A tyrosine on a loop marks the binding site on a putative phosphoglycerate mutase from Azospirillum lipoferum, a surface that mixes charged side chains with hydrophobic patches.

Target sequence: MTRIFMIRHGKSAAGFDEALDADLSELGHRQAAIAAAAVARRLPPMPIIASPFQRARSTAEPLARAWRQPMAISPEITEIPTPPHLGEENLAARRPWLTAIMASRYGNLGDDIEIWRQSLIDFVANTKQDSILFTHYLTINAIVGAAQNDDRVALCDPGYCTVTELEVCSGQISVIGIGLDYDLLPAVLPDV

The starting design is a 90-residue helical minibinder: SSLSSLSDEELAEMADNIAEEILAKPADERAELLDFGVELFGRLIEARRARRAAGAPPSKLDEREEKLSMFLADHATPEQRRALDRLDID

A model of the two together, with the target as the first chain:
């Protein structure tokens, strides 16, 4: 039985329709630091895995520093892929697309999205060691949906730097908690 | 909402004043103004999206948006913070 902790990155400095790979805002960095302290008071050190996007890597950095260990980068836990025509020359069109996709269901959303979803599920289901995954809003929604046999793209609202807890047993993913604010929970480990 | 009719100048003035107005009240009397602060933040996000859709340059409202987000993060309840996090997906 493996425990997986998916953390939504902190607030970005730019919106989905303003940059392809924005880093954290000032608030996002503060959220990341608070979350790292809260996680360290509650969980023992374990592998840290981050999406390759800057906002996810930057959110992971305070915990990596607190635990004195590097993060691994995993493309499997990136955010839902956008169509190639919605690149840097067409950023504004990304927002209406995002709105439409969040109202959709998986099954016929195109090869890129369906392959990404399956790759994400396989990655989490095959994780053999308790791990913390720094990732994204729709990525967390996709795993929760898969665990609950629900094909909606958006079905829950994890906040920035909140923790979604999963269990993996024999390749089966169960949801323990969605969007938990560890800063509001009592410490389990002594301060160090 | 009633905020949708405000000019950028009116939004800027409200954003500049809201933190001081909230802090002027005792903590247990801030809930209604904090809810208004969350609504104002949503309106700032909508204004930013409109500027980007129109190809307009960055505005000084962007700085006010960030300052308001920092203020609300410090003073909002957990429920208000969850409402803030729903306003912009990235």
């Amino acid at each position: 039985m493996t425990r997986i902790f998916m953390i939504r990155h902190g607030k970005s400095a730019a919106g989905f329709d303003e940059a392809l790979d924005a880093d954290l805002s000032e608030l996002g960095h503060r959220q990341a630091a608070i979350a790292a302290a809260a996680v360290a008071r509650r969980l023992p050190p374990m592998p840290i895995i981050a999406s390759p996007f800057q906002r996810a890597r930057s959110t992971a950095e305070p915990l990596a520093r607190a635990w004195r260990q590097p993060m691994a980068i995993s493309p499997e836990i990136t955010e839902i892929p956008t169509p190639p025509h919605l690149g840097e020359e067409n950023l504004a069109a990304r927002r209406p697309w995002l709105t439409a996709i969040m109202a959709s269901r998986y099954g016929n959303l195109g090869d890129d999205i369906e392959i990404w979803r399956q790759s994400l599920i396989d990655f989490v289901a095959n994780t053999k060691q308790d791990s913390i995954l720094f990732t994204h809003y729709l990525t967390i929604n996709a795993i929760v949906g898969a665990a609950q046999n629900d094909d909606r793209v958006a079905l829950c609202d994890p906040g920035y730097c909140t923790v979604t807890e999963l269990e993996v047993c024999s390749g089966q993913i169960s949801v323990i908690g969605i969007g938990l604010d560890y800063d509001l929970l009592p410490a389990v480990l002594p301060d160090v | 909402s009633s905020l949708s009719s405000l000019s950028d100048e009116e939004l800027a003035e409200m954003a500049d004043n809201i933190a001081e107005e909230i802090l002027a009240k005792p903590a247990d009397e801030r809930a209604e103004l904090l809810d208004f602060g969350v609504e104002l933040f949503g309106r700032l996000i909508e204004a930013r999206r409109a500027r980007r859709a129109a190809g307009a340059p960055p505005s000084k409202l962007d700085e006010r948006e960030e300052k308001l987000s920092m203020f609300l993060a410090d003073h909002a309840t957990p429920e208000q913070r969850r409402a803030l996090d729903r306003l912009d997906i990235d």

That tyrosine, target Y160, meets the binder's fourth helix and tail, while helices 2 and 3 reach other parts of the site. All structures and outcomes here come from computation, and none from laboratory measurement. Each round modifies the best design so far, called the reference.

## Round 1: R81W and I89K

R81W replaces a helix 4 arginine paired with target D181, and I89K replaces a tail isoleucine resting on target L98, M102 and Y137. The predicted effect on binding is a large decrease. The variant cannot be placed reliably on the target. A charge in a hydrophobic patch is a plausible cause, but the lost salt bridge may also matter.

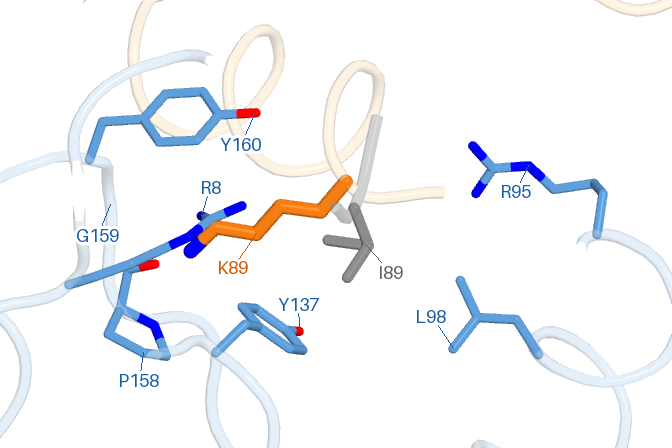
I89K is overlaid on the earlier pose, with the old side chain gray, the new one orange and target residues, including R95, L98 and Y137, blue. The close-ups each come from a single predicted structure, whose polar contacts are dashed; the description keeps to bonds found in a majority of the models.

## Round 2: S69H

S69H enlarges a helix 3 serine that only grazes target K11 and L27. Carrying it, the modelled complex appears far more stable, and this design becomes the reference. H69 lies against both residues and hydrogen-bonds to K11. Its ring probably fills space that serine leaves empty while offering the lysine a polar partner.

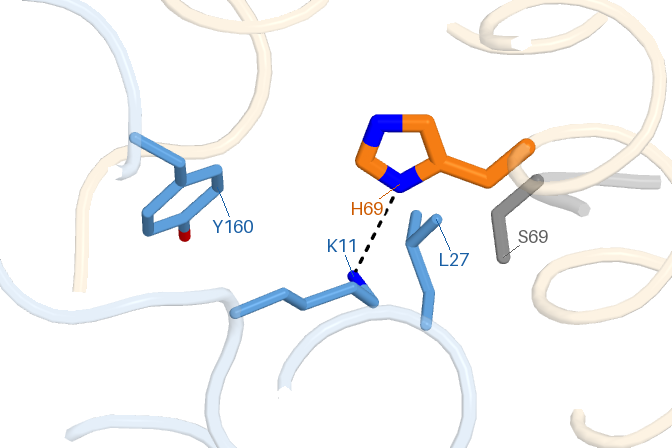
S69H is shown with target K11, L27 and Y160.

## Round 3: M70A

M70A shortens a helix 3 methionine lying against target E26 and L27. The binder is predicted to underperform the reference by a wide margin. No dependable binding arrangement emerges, which suggests that the long nonpolar side chain helps seat this helix.

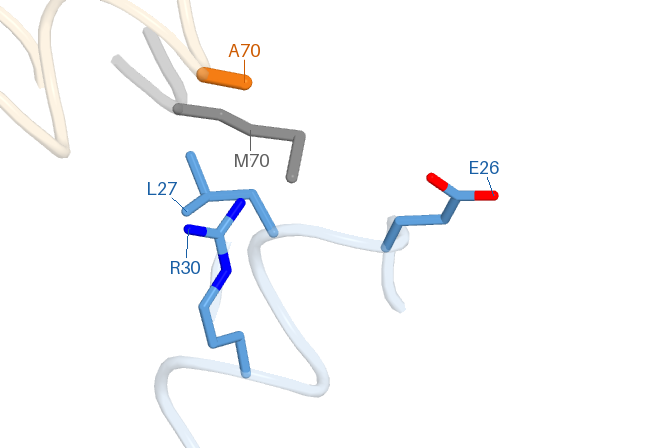
M70A is shown with target E26, L27 and R30.

## Round 4: D85A

D85A removes a helix 4 carboxylate that touches target G159 and hydrogen-bonds to the backbone of Y160. In brief, the prediction is much worse. A85 touches target D157 instead, and its methyl group cannot accept a hydrogen bond, so the binder probably loses an anchor on this loop.

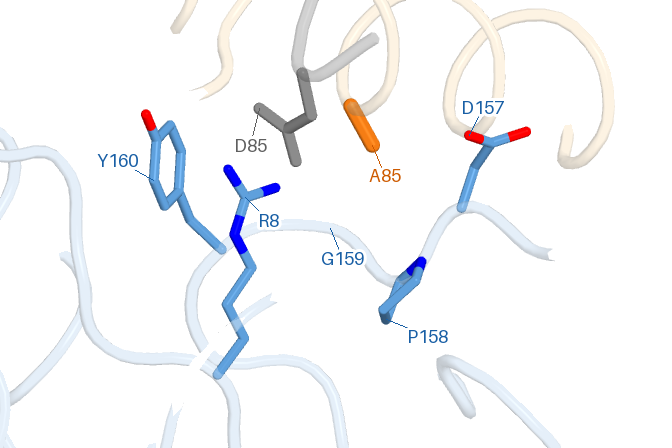
D85A is shown with target R8 and the loop from D157 to Y160.

## Round 5: D74A

D74A replaces the helix 3 aspartate that forms a salt bridge with target R30. Computed binding shows a large decrease. A74 makes no lasting contact, and salt bridges gained elsewhere do not appear to make up for the missing charge pair.

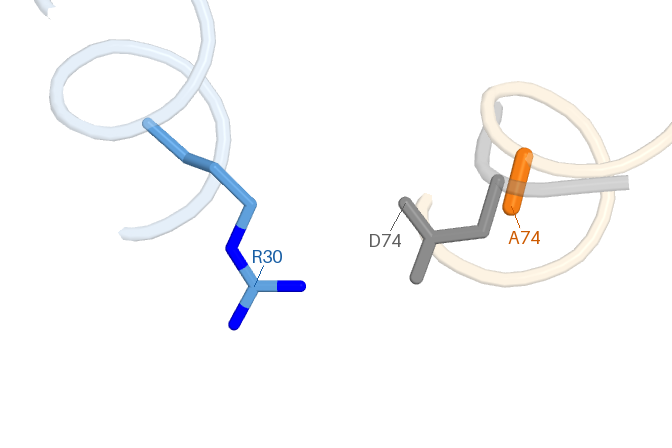
D74A is shown with target R30.

## Round 6: A73W and D90E

A73W replaces a helix 3 alanine that brushes target L27. D90E lengthens the terminal residue, which contacts target G15, F16 and R95. With both, the modelled complex appears more stable, and the pair enters the reference.

W73 spreads over target L27, Q31 and I34, while E90 hydrogen-bonds to target H9 and pairs with R55. Binder E66 also gains bonds to target K11 and S25. Burial of nonpolar surface under the tryptophan is an attractive explanation, although this round does not separate the two changes.

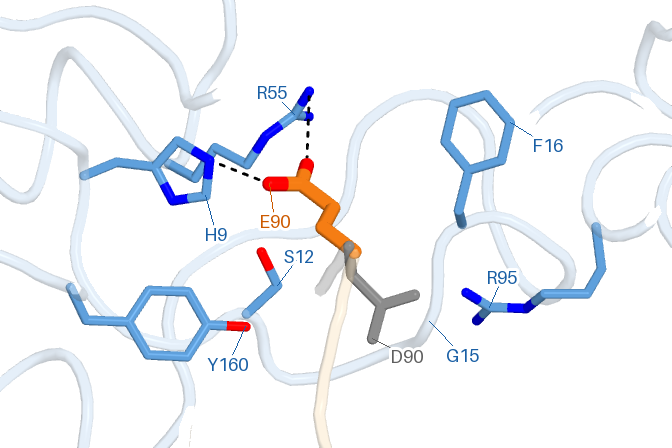
D90E is shown with target residues including H9, G15, F16, R55 and R95.

## Round 7: E66Q

E66Q neutralizes a helix 3 glutamate that pairs with target K11 and hydrogen-bonds to S25 and the L27 backbone. The binder is expected to underperform the reference. Q66 holds no steady contact, and binder H69 loses its hydrogen bond to K11. In this design, the charge seems to help organize the polar contacts around the lysine.

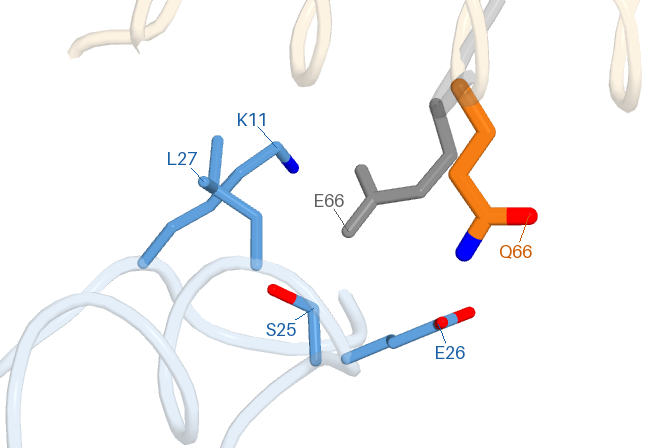
E66Q is shown with target K11, S25, E26 and L27.

## Round 8: E21Q

E21Q alters a helix 1 glutamate with no persistent target contact. In a word, the prediction is neutral, and the reference stays. Q21 does not engage the target either, so this charge probably matters little to the interface.

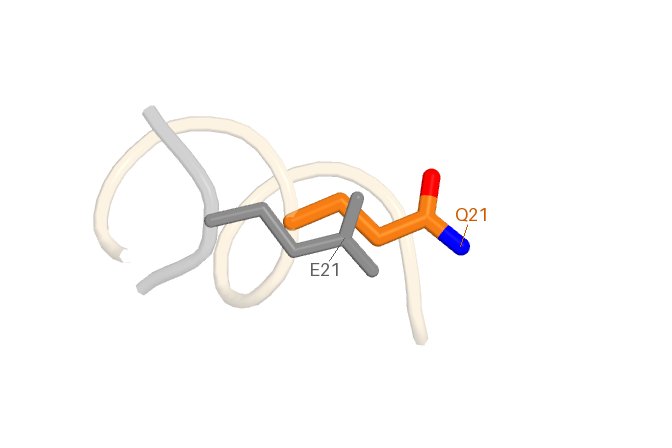
E21Q is shown with no target residue near enough to draw.

## Round 9: H69F and D85E

H69F replaces the histidine that bonds to target K11 and touches L27, and D85E extends the aspartate at target G159 and Y160. The predicted result is a large decrease in binding.

F69 contacts target K11, L27 and Y160 but lacks the hydrogen bond, and binder E66 loses its bonds to the target. E85 keeps the aspartate's contacts. This points toward a disrupted polar network around K11, though a cost from D85E cannot be excluded.

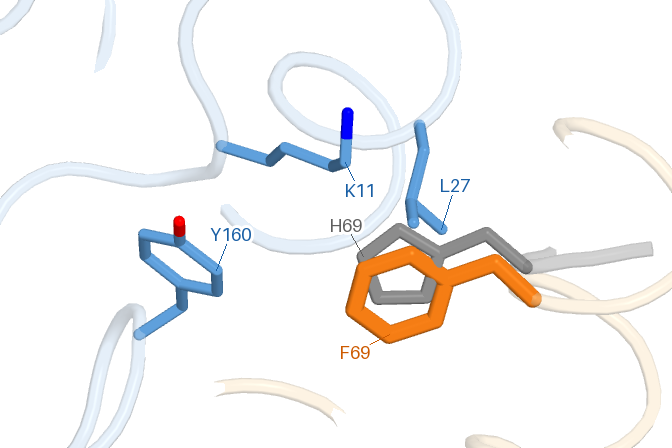
H69F is shown with target K11, L27 and Y160.

## Round 10: L68F

L68F enlarges a helix 3 leucine that has no regular contact with the target. Carrying it, the computed complex appears more stable, and F68 joins the reference. The phenylalanine also stays off the target, so direct contacts do not explain the gain. It may adjust the binder's own packing: binder R49 now rests on target R95 and E90 on G15, while binder R81 loses its salt bridges.

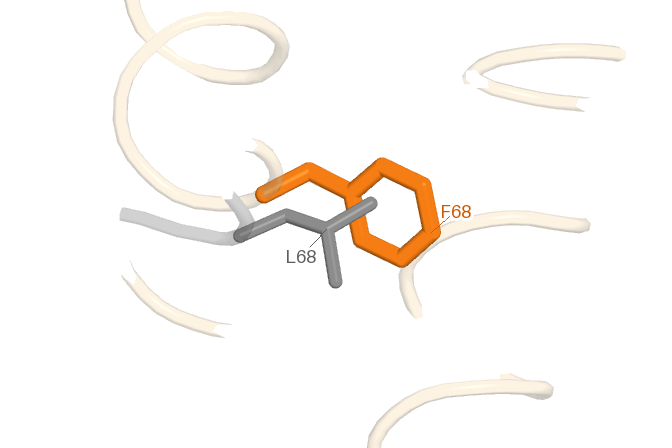
L68F is shown with no target residue within drawing range.

## Round 11: R82M

R82M replaces a helix 4 arginine that lacks a steady target partner. The binder is predicted to match the reference, and the change is not kept. M82 reaches target G159, but contact with a glycine probably buries too little surface to matter.

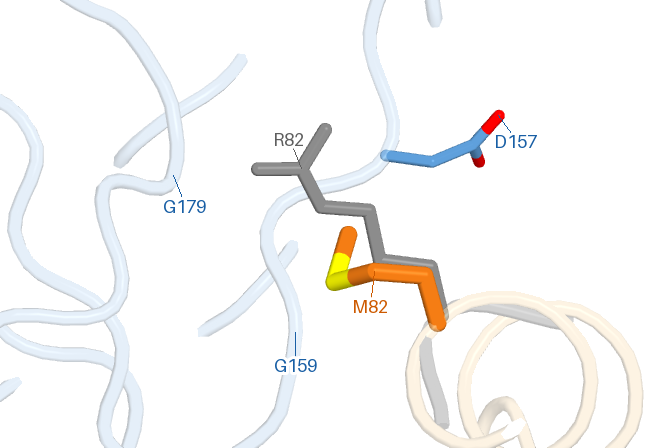
R82M is shown with target D157, G159 and G179.

## Round 12: P78W and E90V

P78W replaces a helix 4 proline resting on target L184. E90V replaces the terminal glutamate, which now contacts target G15, F16 and R95 and sits near the like-charged D17. The predicted verdict is neutral, and neither is retained.

W78 still meets L184. V90 lies against target F16 and L98 and bonds through its backbone to F16 and R95. Nonpolar contact may offset the lost salt bridge, or the two changes may cancel.

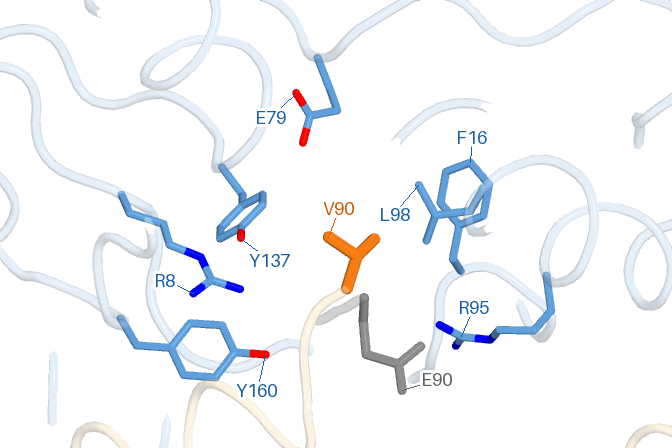
E90V is shown with target residues including F16, R95 and L98.

## Round 13: D74M

D74M puts methionine in place of the aspartate paired with target R30. Predicted binding shows a large decrease. M74 settles on target I34, while binder W73 loses its contact there. Together with D74A, this suggests that the position needs its negative charge and that hydrophobic bulk is no substitute.

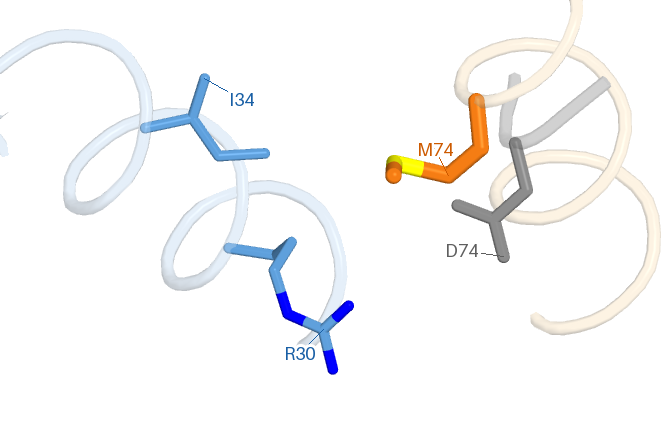
D74M is shown with target R30 and I34.

## Round 14: R49Q

R49Q neutralizes a helix 2 arginine that lies against target R95 despite their like charges. With it, the modelled complex appears less stable than the reference. Q49 still touches R95 and the apparent repulsion is gone, so the contacts leave this loss unexplained.

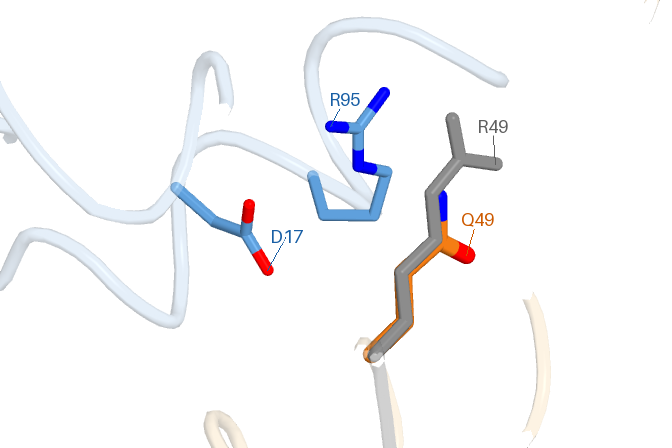
R49Q is shown with target D17 and R95.

## Round 15: M70D and I89P

M70D replaces the methionine on target E26 and L27. I89P replaces the isoleucine that touches target M102 and Y137 and bonds through its backbone to R95. The binder is predicted to fall far short of the reference.

D70 retains only L27, and P89 keeps the nonpolar contacts but loses the hydrogen bond. An acid near target E26 and a proline constraining the tail could each contribute.

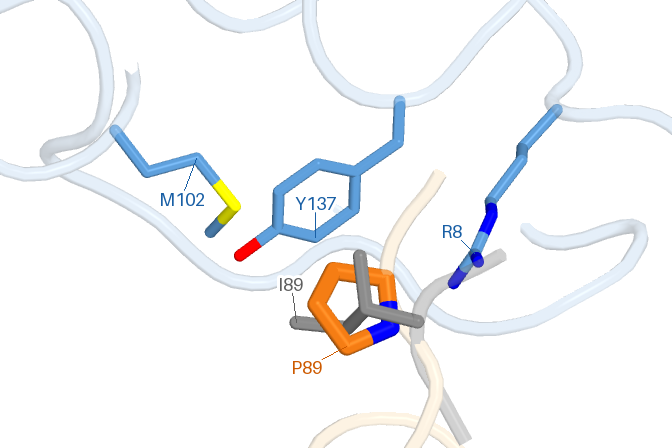
I89P is shown with target R8, M102 and Y137.

## Round 16: R49N and R86G

R49N shortens the arginine against target R95, and R86G removes the helix 4 side chain touching target D157. Put briefly, the computed outcome is much worse. Neither new residue holds a target contact, and the binder shifts position. Lost reach and the tendency of glycine to loosen helices are both possible causes.

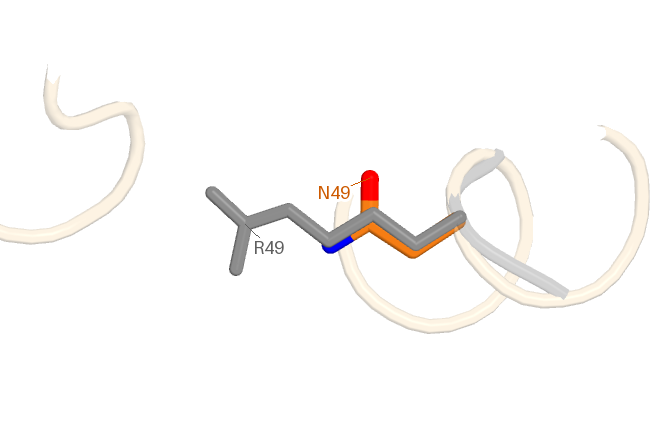
R49N is shown with the old binder overlaid on the new pose and no target residue close enough to draw.

## Round 17: E90D

E90D restores the original terminal residue in place of the glutamate at target G15, F16 and R95. Predicted binding is essentially unchanged, so the reference keeps E90. D90 makes the same contacts, which suggests that A73W supplies most of the gain in round 6.

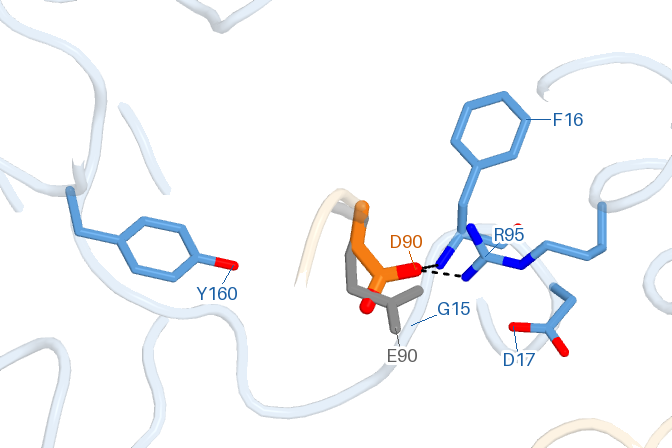
E90D is shown with target G15, F16, D17, R95 and Y160.

## Round 18: E66Q

E66Q, now in a binder carrying F68, removes the charge of the glutamate bonded to target K11 and S25. The modelled complex appears about as stable as the reference, and the change is not kept. Q66 hydrogen-bonds to the backbone of target A13, and binder M70 gains contact with target R30. These contacts may provide compensation that is absent in round 7.

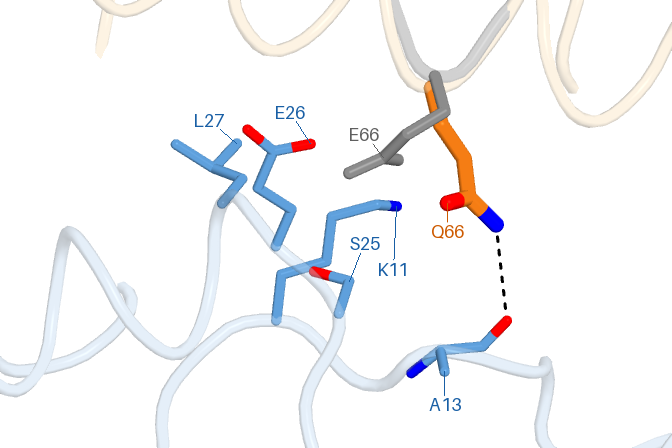
E66Q is shown with target K11, A13, S25, E26 and L27.

## The resulting design

The best design is that of round 10, which carries L68F, S69H, A73W and D90E. It is predicted to bind far better than the start, with a confidently modelled interface.

Final sequence: SSLSSLSDEELAEMADNIAEEILAKPADERAELLDFGVELFGRLIEARRARRAAGAPPSKLDEREEKFHMFLWDHATPEQRRALDRLDIE

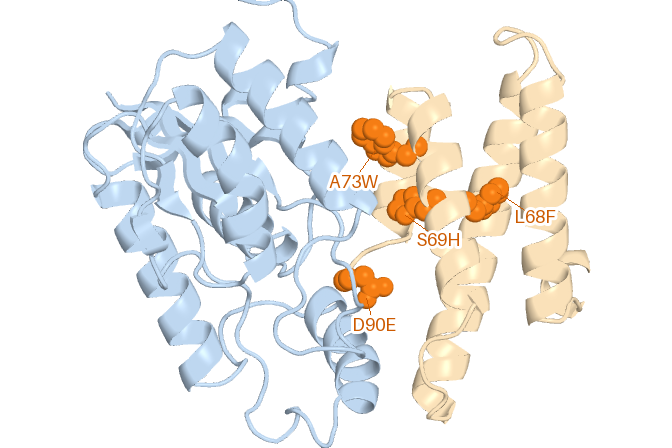
The final complex is shown with the target pale blue, the binder pale orange and side chains that differ from the start as orange spheres.

## What the target favors

The predictions favor a helix 3 that covers target L27 and supplies polar partners on either side. This means histidine at binder position 69 for target K11, a long nonpolar side chain at 70, a large aromatic at 73 reaching target I34, and an acid at 74 for target R30. Phenylalanine at 68 appears to help indirectly, while the advantage of glutamate at 66 depends on the surrounding design.

Elsewhere, they favor aspartate at 85 for the backbone of target Y160, arginine at 49 and, on evidence from paired changes only, isoleucine at 89 against target M102 and Y137. Binder positions 21, 78, 82 and 90 tolerate the substitutions tried.

The predictions argue against trimming binder M70 or D85 to alanine and against removing the charge of D74 or R49. Less certainly, because each comes with a second change, they also disfavor phenylalanine at 69, an acid at 70, glycine at 86, and lysine or proline at 89.